Q: What is the target, and where does the binder sit?

A: It is a dinitrogenase iron-molybdenum cofactor biosynthesis domain-containing protein from Bacillota. The modelled site spans a helix, a neighbouring loop and nearby strands, mixing hydrophobic and charged side chains.

Q: Here is the target sequence: MRVAIPTKNNRIDPQYSRAAEFTIYEIEIELVKKKEVVPLGKTAIADFLTEQDINAVICGNIRSSARNILRAKRIELTYGVLGEVDDVMIRYLSGERLGDIDENAYWKAGREGE

And here is the starting nanobody: EVQLVESGGGLVQPGRSLTLSCAASGFTVSSFLMGWYRQAPGKQRELVAAILQEYITYADSVKGRFTISRDNAKNSIYLQMNSLRPEDTALYYCARHDFPGVRHTEVVWGQGTQVTVSS

The predicted pose of the binder on its target:
């Protein structure tokens, strides 16, 4: 599972559409296998997320048009979140509800009946 | 068999310290997200602190007062609780998080150890 967080100075960038870089966590069932900060460059965010095989995004403010794009790509979305990216990641993995959740998630690891 | 056994709870005066211990068996603590939760009567269970690898998080209400740690040789986690307050009174649980995927985290709970902070 790969989770992306728009990042500025190790914190969630409050504005998804203005992010210049993403922190990407590669998570196996039990552990964070890899953490890296990846610059966006000139790529549109939605194309970047596809290229990076992102399953989930945790972010701050995100417009409905961008939320619809992520939903269409079946990327799970948790939004309206602030704070340090590592703190946010641990709370997310603990099952804590952070911010608002878009229930059209595509990532299905551990889902029953599918 | 997976088991979590908490210990170290008790009755203490405000401003004092306690150390809680959680001994794990049937799995290796360093391979999981481990946490301390607490539940006061009539309230929801809340996260106090969690540790995964080098990543640690705390509830805002305990930052600077509580410290989570892990001892891999003893297959245990600890919660050092300093500057205890009456509002820290709760049943404290050790937890192992199983996350088979996003939003499908299962939790293995211990039995809990009571902490009471009272004059």
């Amino acid at each position: 599972m790969r989770v992306a967080i728009p990042t500025k100075n190790n914190r969630i960038d409050p504005q998804y559409s203005r992010a210049a870089e993403f922190t990407i966590y590669e998570i196996e069932i039990e552990l964070v296998k890899k953490k890296e900060v990846v610059p966006l460059g000139k790529t549109a965010i939605a194309d970047f997320l596809t290229e990076q095989d992102i399953n989930a995004v945790i972010c701050g403010n995100i417009r409905s048009s961008a939320r619809n794009i992520l939903r269409a790509k079946r990327i799970e979305l948790t939004y309206g979140v602030l704070g340090e990216v590592d703190d946010v990641m641990i709370r997310y993995l603990s099952g804590e509800r952070l911010g608002d959740i878009d229930e059209n998630a595509y990532w299905k690891a551990g889902r029953e009946g599918e | 068999e997976v088991q979590l056994v908490e210990s170290g709870g008790g009755l203490v005066q405000p401003g004092r310290s306690l150390t809680l211990s959680c001994a794990a068996s049937g799995f290796t603590v360093s391979s999981f997200l481990m946490g301390w939760y607490r539940q006061a009567p009539g309230k929801q269970r809340e996260l106090v602190a969690a540790i995964l690898q080098e990543y640690i998080t705390y509830a805002d209400s305990v930052k600077g007062r509580f410290t989570i740690s892990r001892d891999n040789a003893k297959n245990s986690i600890y919660l050092q609780m300093n500057s205890l307050r009456p509002e820290d009174t709760a049943l404290y649980y050790c937890a192992r998080h199983d996350f088979p995927g996003v939003r499908h985290t299962e939790v293995v709970w211990g039995q809990g150890t009571q902490v009471t902070v009272s004059s």

How do they meet, and how are mutations judged?

A: Structures and outcomes alike are computed predictions, with no assay behind them. Numbering runs sequentially along each chain, not by an antibody scheme.

The binder's CDR2 lays Leu52, Gln53, Tyr55 and Thr57 across target Leu31 and Val32 in the loop and target Asp86, Asp87 and Ile90 in the helix. Binder Leu33 and His97 meet target Ser94, while binder Phe99 lies between loop and helix. Each round mutates the best binder so far, the incumbent, and is compared with it.

Q: Tell me if Leu52 to Ile, Asp98 to Ser, Pro100 to Tyr and His104 to Ile together compromise binding.

A: No, predicted binding is intact, and the incumbent stays. In CDR2, Ile52 only grazes target Ile90, which leucine rests against. In CDR3, three positions without steady partners come closer: Ser98 brushes target Glu30, Tyr100 meets target Ile29, and Ile104 meets target Ser94 and Gly95. Gains and losses may cancel.

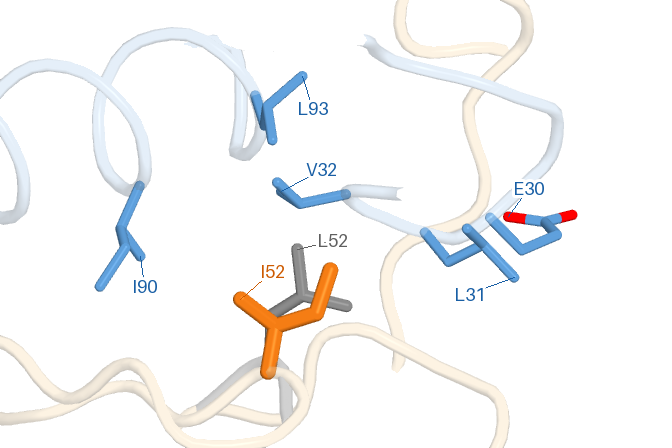
Leu52 to Ile near target Leu31, Val32 and Ile90, with the old side chain gray, the new one orange and target residues blue. In every panel, a dashed line is a polar contact in that particular model; the text counts only contacts that most of the models share.

Q: Does Thr57 to Arg strengthen binding?

A: No, predicted binding gets far weaker. This CDR2 threonine hydrogen-bonds to target Asp87 and touches target Ile90, whereas the arginine variant cannot be placed reliably. A long cation may sit poorly so near target Arg91.

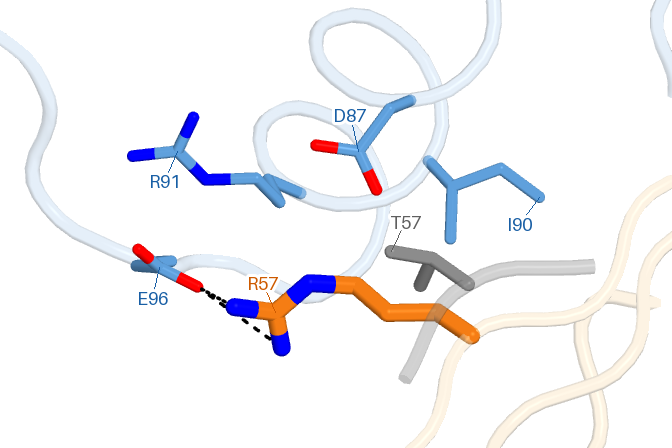
Thr57 to Arg, with target Asp87, Ile90 and Arg91.

Q: Pick the word for binding with Val102 to Pro: stronger or weaker?

A: Stronger, by prediction, so Pro102 joins the incumbent. In CDR3, valine touches target Met1 and Tyr92. Proline keeps only the former, while binder Thr105 gains contact with target Gly95. The loop may settle differently, but the contacts do not clearly explain the gain.

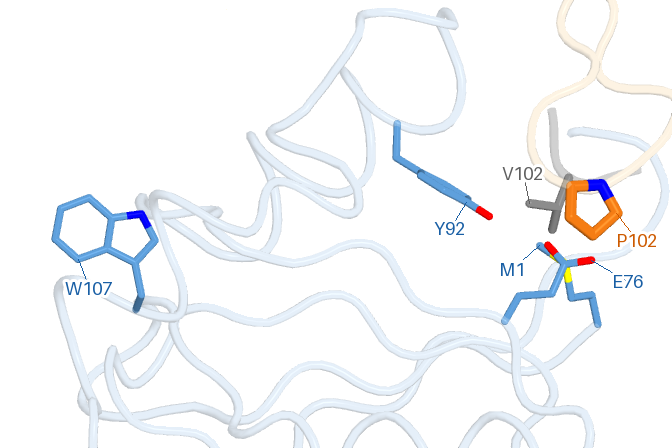
Val102 to Pro, with target Met1, Glu76 and Tyr92.

Q: Should I expect Phe32 to Tyr, Leu52 to Ile, Gln53 to Asn and Pro102 to Val to leave binding intact, or change it?

A: Expect a large change for the worse. Asn53 keeps the hydrogen bond to target Val32's backbone but loses glutamine's packing. Ile52 shifts from target Ile90 to Leu31, and binder Arg103 loses its salt bridge to target Glu76, although Tyr32 presses closer to target Glu30. Val102 also undoes the previous gain, so the blame cannot be assigned from this round.

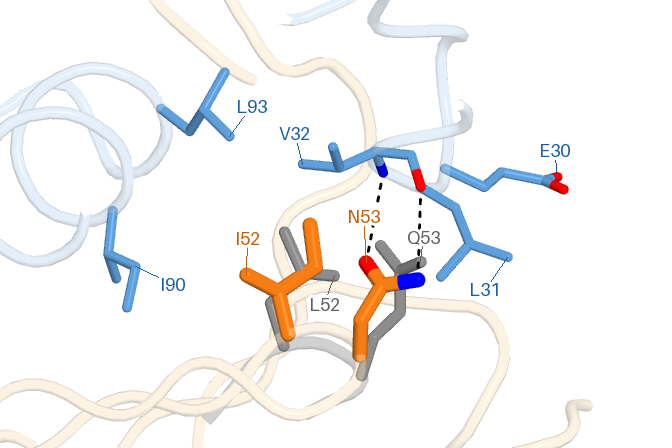
Leu52 to Ile and Gln53 to Asn, with target Leu31, Val32 and Ile90.

Q: Would Leu33 to Asn count as affinity-maturing?

A: No, predicted affinity stays flat, and leucine remains. This CDR1 position trades packing against target Ile90, Leu93 and Ser94 for a hydrogen bond to that serine. The polar contact plausibly offsets the lost hydrophobic ones.

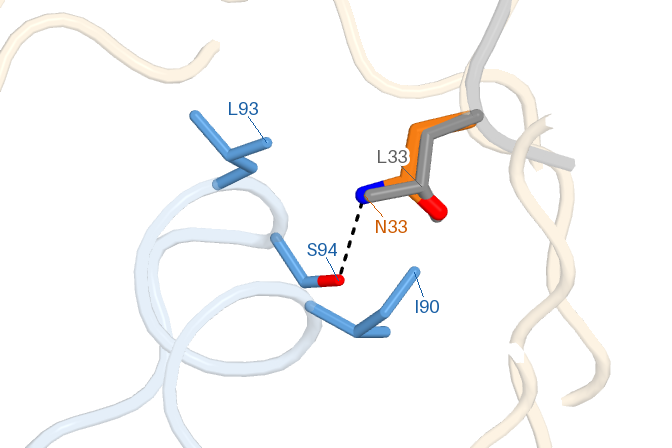
Leu33 to Asn, with target Ile90, Leu93 and Ser94.

Q: Does Ala59 to Leu reduce the binder's hold?

A: No, the modelled hold is about the same. Either side chain at this CDR2 position only skims target Arg91, so the added bulk seems to find nothing to fill.

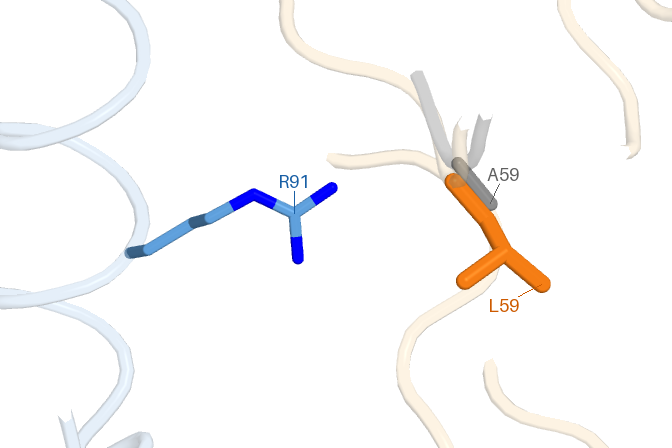
Ala59 to Leu, with target Arg91.

Q: Tell me if Tyr55 to Asn compromises binding.

A: Yes, predicted binding is severely compromised. The CDR2 tyrosine spans target Val32, Lys35, Asp86 and Ile90, and with asparagine no dependable pose emerges. A small amide probably cannot bridge loop and helix as the broad ring does.

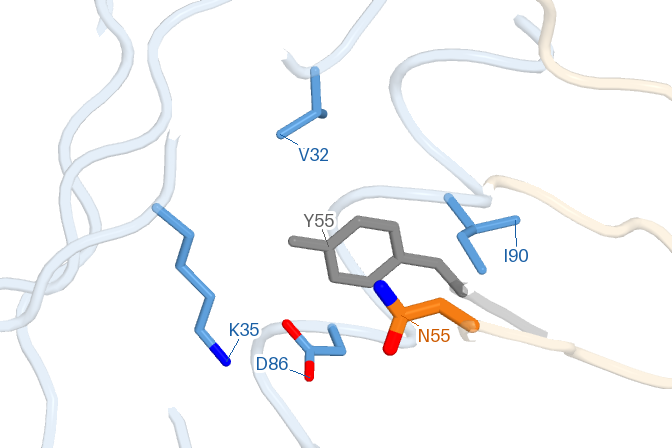
Tyr55 to Asn, with target Val32, Lys35, Asp86 and Ile90.

Q: Does Gln53 to Asn alone strengthen binding?

A: No, computed binding gets far weaker. Glutamine lies against target Leu31 and Val32 and hydrogen-bonds to the latter's backbone. With one methylene fewer, the binder's placement becomes uncertain, suggesting that reach matters. This mutation could suffice to explain the fourth round's loss.

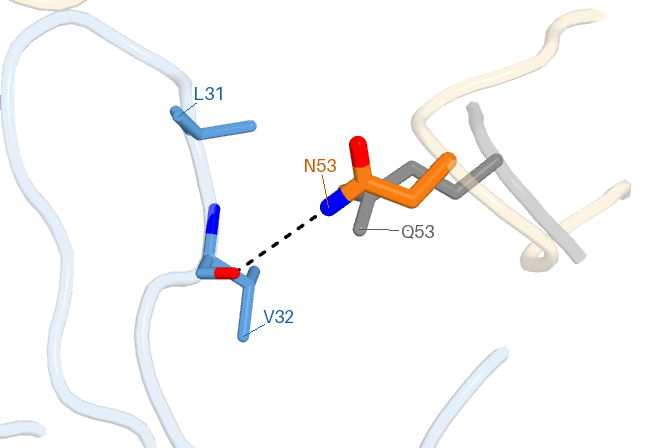
Gln53 to Asn, with target Leu31 and Val32.

Q: Is binding stronger or weaker with Ala59 to Thr?

A: Neither; it is predicted to be about equal. Threonine, like alanine, hardly reaches target Arg91. The salt bridge from binder Arg103 to target Glu76 disappears, which hints that it contributes little.

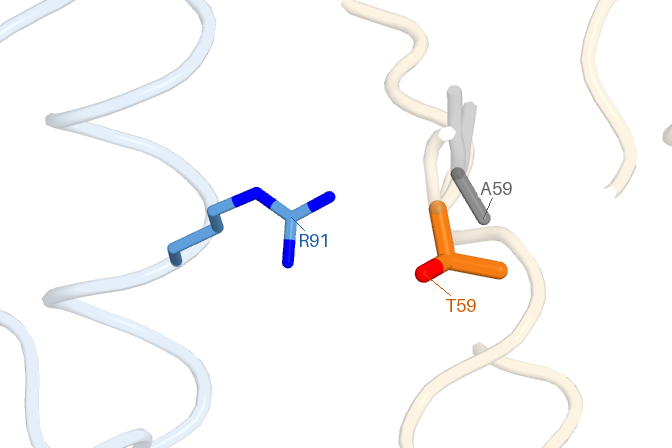
Ala59 to Thr, with target Arg91.

Q: Should I expect His97 to Gly to leave binding intact, or change it?

A: Expect it to become much worse. Histidine, at the base of CDR3, rests on target Ser94, and the glycine variant has no trustworthy pose. Removing the ring may both leave a gap and loosen the loop.

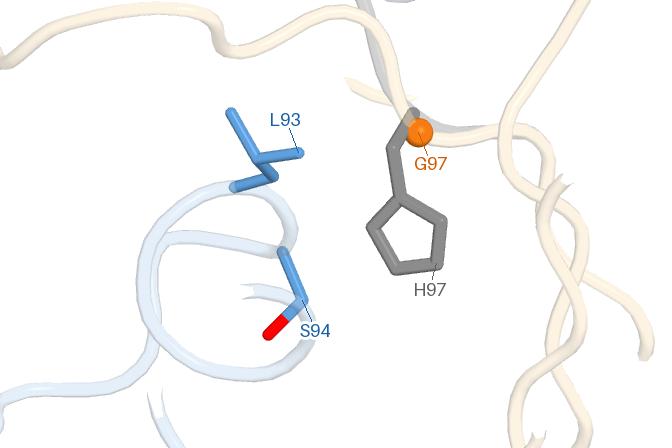
His97 to Gly, with the variant laid onto the earlier design's pose beside target Leu93 and Ser94.

Q: Would Thr57 to Tyr count as affinity-maturing?

A: Yes, predicted affinity improves, and Tyr57 is carried forward. It gives up threonine's hydrogen bond to target Asp87 but lies along target Asp87, Ile90 and Arg91. Binder framework Lys63 gains a salt bridge to that aspartate, though binder Tyr58 loses its backbone bond to target Arg91. Given arginine's result here, the helix seems to favor a flat ring over mere size.

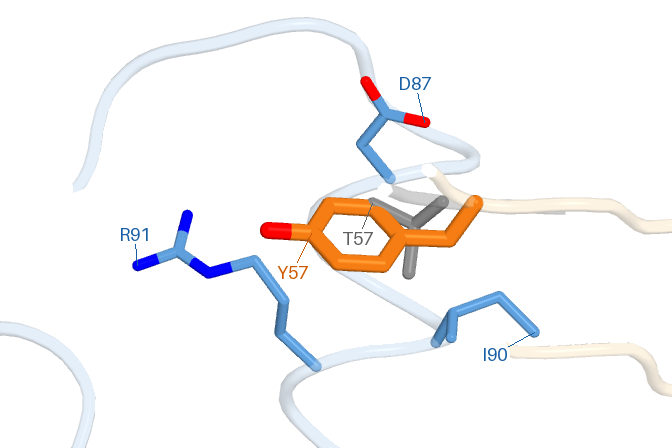
Thr57 to Tyr, with target Asp87, Ile90 and Arg91.

Q: Does His104 to Lys loosen the hold?

A: No, the predicted hold is essentially unaffected. Neither residue at this CDR3 position finds a lasting target partner, so the added charge apparently goes unused.

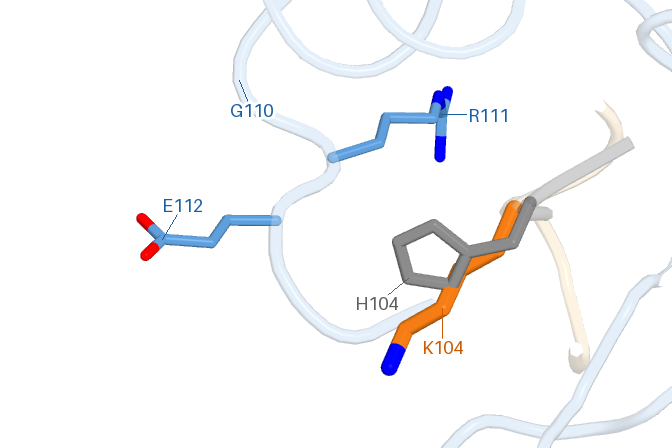
His104 to Lys, with target Gly110, Arg111 and Glu112.

Q: Tell me if Leu33 to Asn compromises binding now that Tyr57 is present.

A: No, modelled binding is intact, and leucine again stays. Asparagine makes the same exchange of helix packing for a hydrogen bond to target Ser94, so the tolerance holds in both backgrounds.

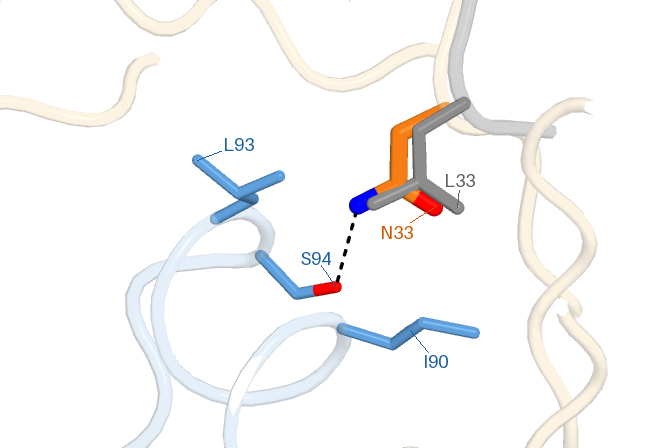
Leu33 to Asn, with target Ile90, Leu93 and Ser94.

Q: Does His104 to Ile strengthen binding?

A: No, predicted binding stays about the same. Like histidine, isoleucine makes no consistent target contact. Its packing in the first round may depend on the other residues in that variant.

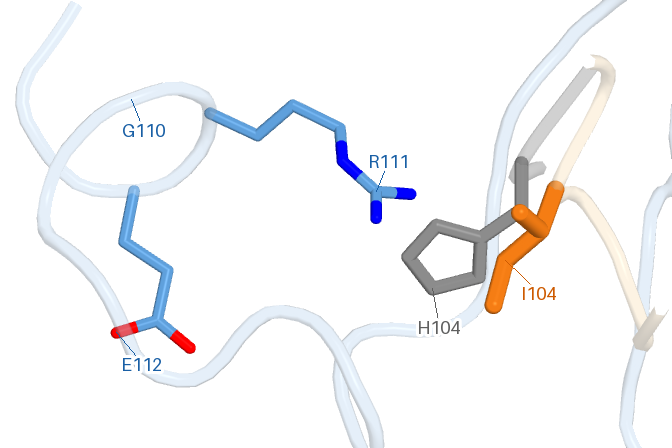
His104 to Ile, with target Gly110, Arg111 and Glu112.

Q: Take Phe32 to Tyr, Tyr57 to Thr, Arg103 to Gly and His104 to Gln together: stronger or weaker?

A: Weaker, by prediction. Thr57 regains its hydrogen bond but loses the ring's contact with target Arg91, and binder Lys63's salt bridge goes. Tyr32 loses touch with target Glu30 and Gly103 with target Ile101, while position 104 stays unengaged. Undoing Tyr57 probably contributes, though the effects are not separated here.

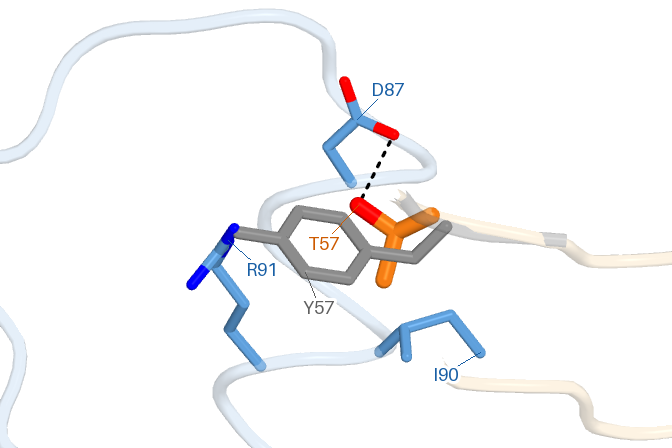
Tyr57 to Thr, with target Asp87, Ile90 and Arg91.

Q: Should I expect Pro102 to Tyr to leave binding intact, or change it?

A: Expect it intact, with proline retained. Proline touches target Met1 and Glu76 in the incumbent, whereas tyrosine has no stable partner. Neither those contacts nor proline's rigidity therefore appears essential.

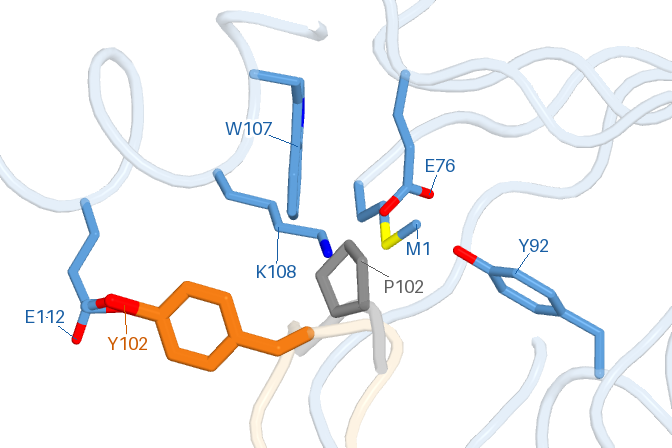
Pro102 to Tyr, with target Met1, Glu76 and Tyr92.

Q: Would Ser31 to Asp, Phe32 to Tyr, Asp98 to Lys and Arg103 to Ser together mature affinity?

A: Yes, predicted affinity rises, and all four enter the incumbent. In CDR1, position 31 still only brushes the target loop and position 32 still rests on target Glu30. Lys98 removes a negative charge close to that glutamate and lies against target Ile29. Ser103 trades arginine's contact with target Ile101 for backbone hydrogen bonds to target Glu76 and Tyr92, plus a side-chain bond to target Glu76.

Binder Phe99 also gains a backbone-to-backbone bond with target Ile29, and binder Tyr37 bonds to target Ser94's backbone. Less repulsion and better hydrogen bonding are plausible causes, but no single mutation can take the credit.

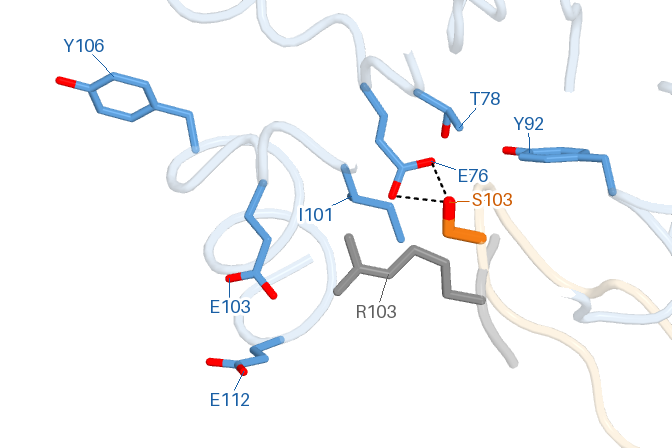
Arg103 to Ser, with target Glu76, Thr78, Tyr92 and Ile101.

Q: Does Phe99 to Gly reduce the hold?

A: Yes, the predicted hold is reduced. The CDR3 phenylalanine nestles against target Ile27 through Leu31 and target Leu93, while glycine merely grazes target Ile29 and Glu30. Binder Tyr32 and Lys98 lose their contacts too, suggesting that the ring both covers a hydrophobic patch and steadies its neighbours.

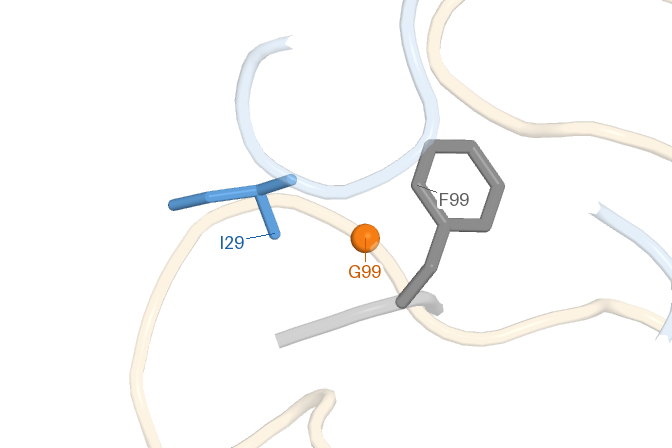
Phe99 to Gly, with the old binder laid onto the new pose beside target Ile29.

Q: Which design is best overall?

A: The incumbent carrying Asp31, Tyr32, Tyr57, Lys98, Pro102 and Ser103. It is predicted to bind far better than the start, with a confidently modelled interface.

Its sequence is: EVQLVESGGGLVQPGRSLTLSCAASGFTVSDYLMGWYRQAPGKQRELVAAILQEYIYYADSVKGRFTISRDNAKNSIYLQMNSLRPEDTALYYCARHKFPGPSHTEVVWGQGTQVTVSS

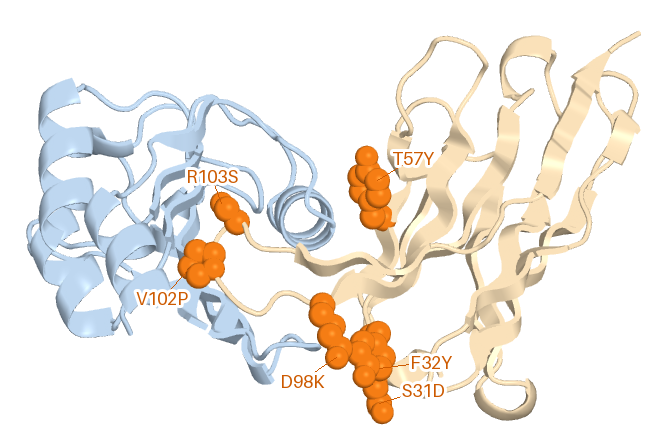
The whole final complex, with the target pale blue, the binder pale orange and side chains that differ from the start as orange spheres.

Q: What does this target want from a binder?

A: The predictions favor aromatic rings at binder positions 55 and 57, along the helix around target Ile90, and at 99, between target Ile29 and Leu93. They favor glutamine's reach at binder position 53, toward target Val32's backbone, and histidine at 97 against target Ser94. As part of a group, they also favor binder Lys98 over an acid near target Glu30, and a small hydrogen-bonding residue at 103 beside target Glu76.

Binder position 102 does better with proline than valine, though tyrosine serves about as well as proline. Positions 33, 59 and 104 tolerate the single mutations tried without predicted benefit. The changes to avoid are shortening Gln53, shrinking Tyr55 to asparagine, placing arginine at 57, and stripping His97 or Phe99 to glycine.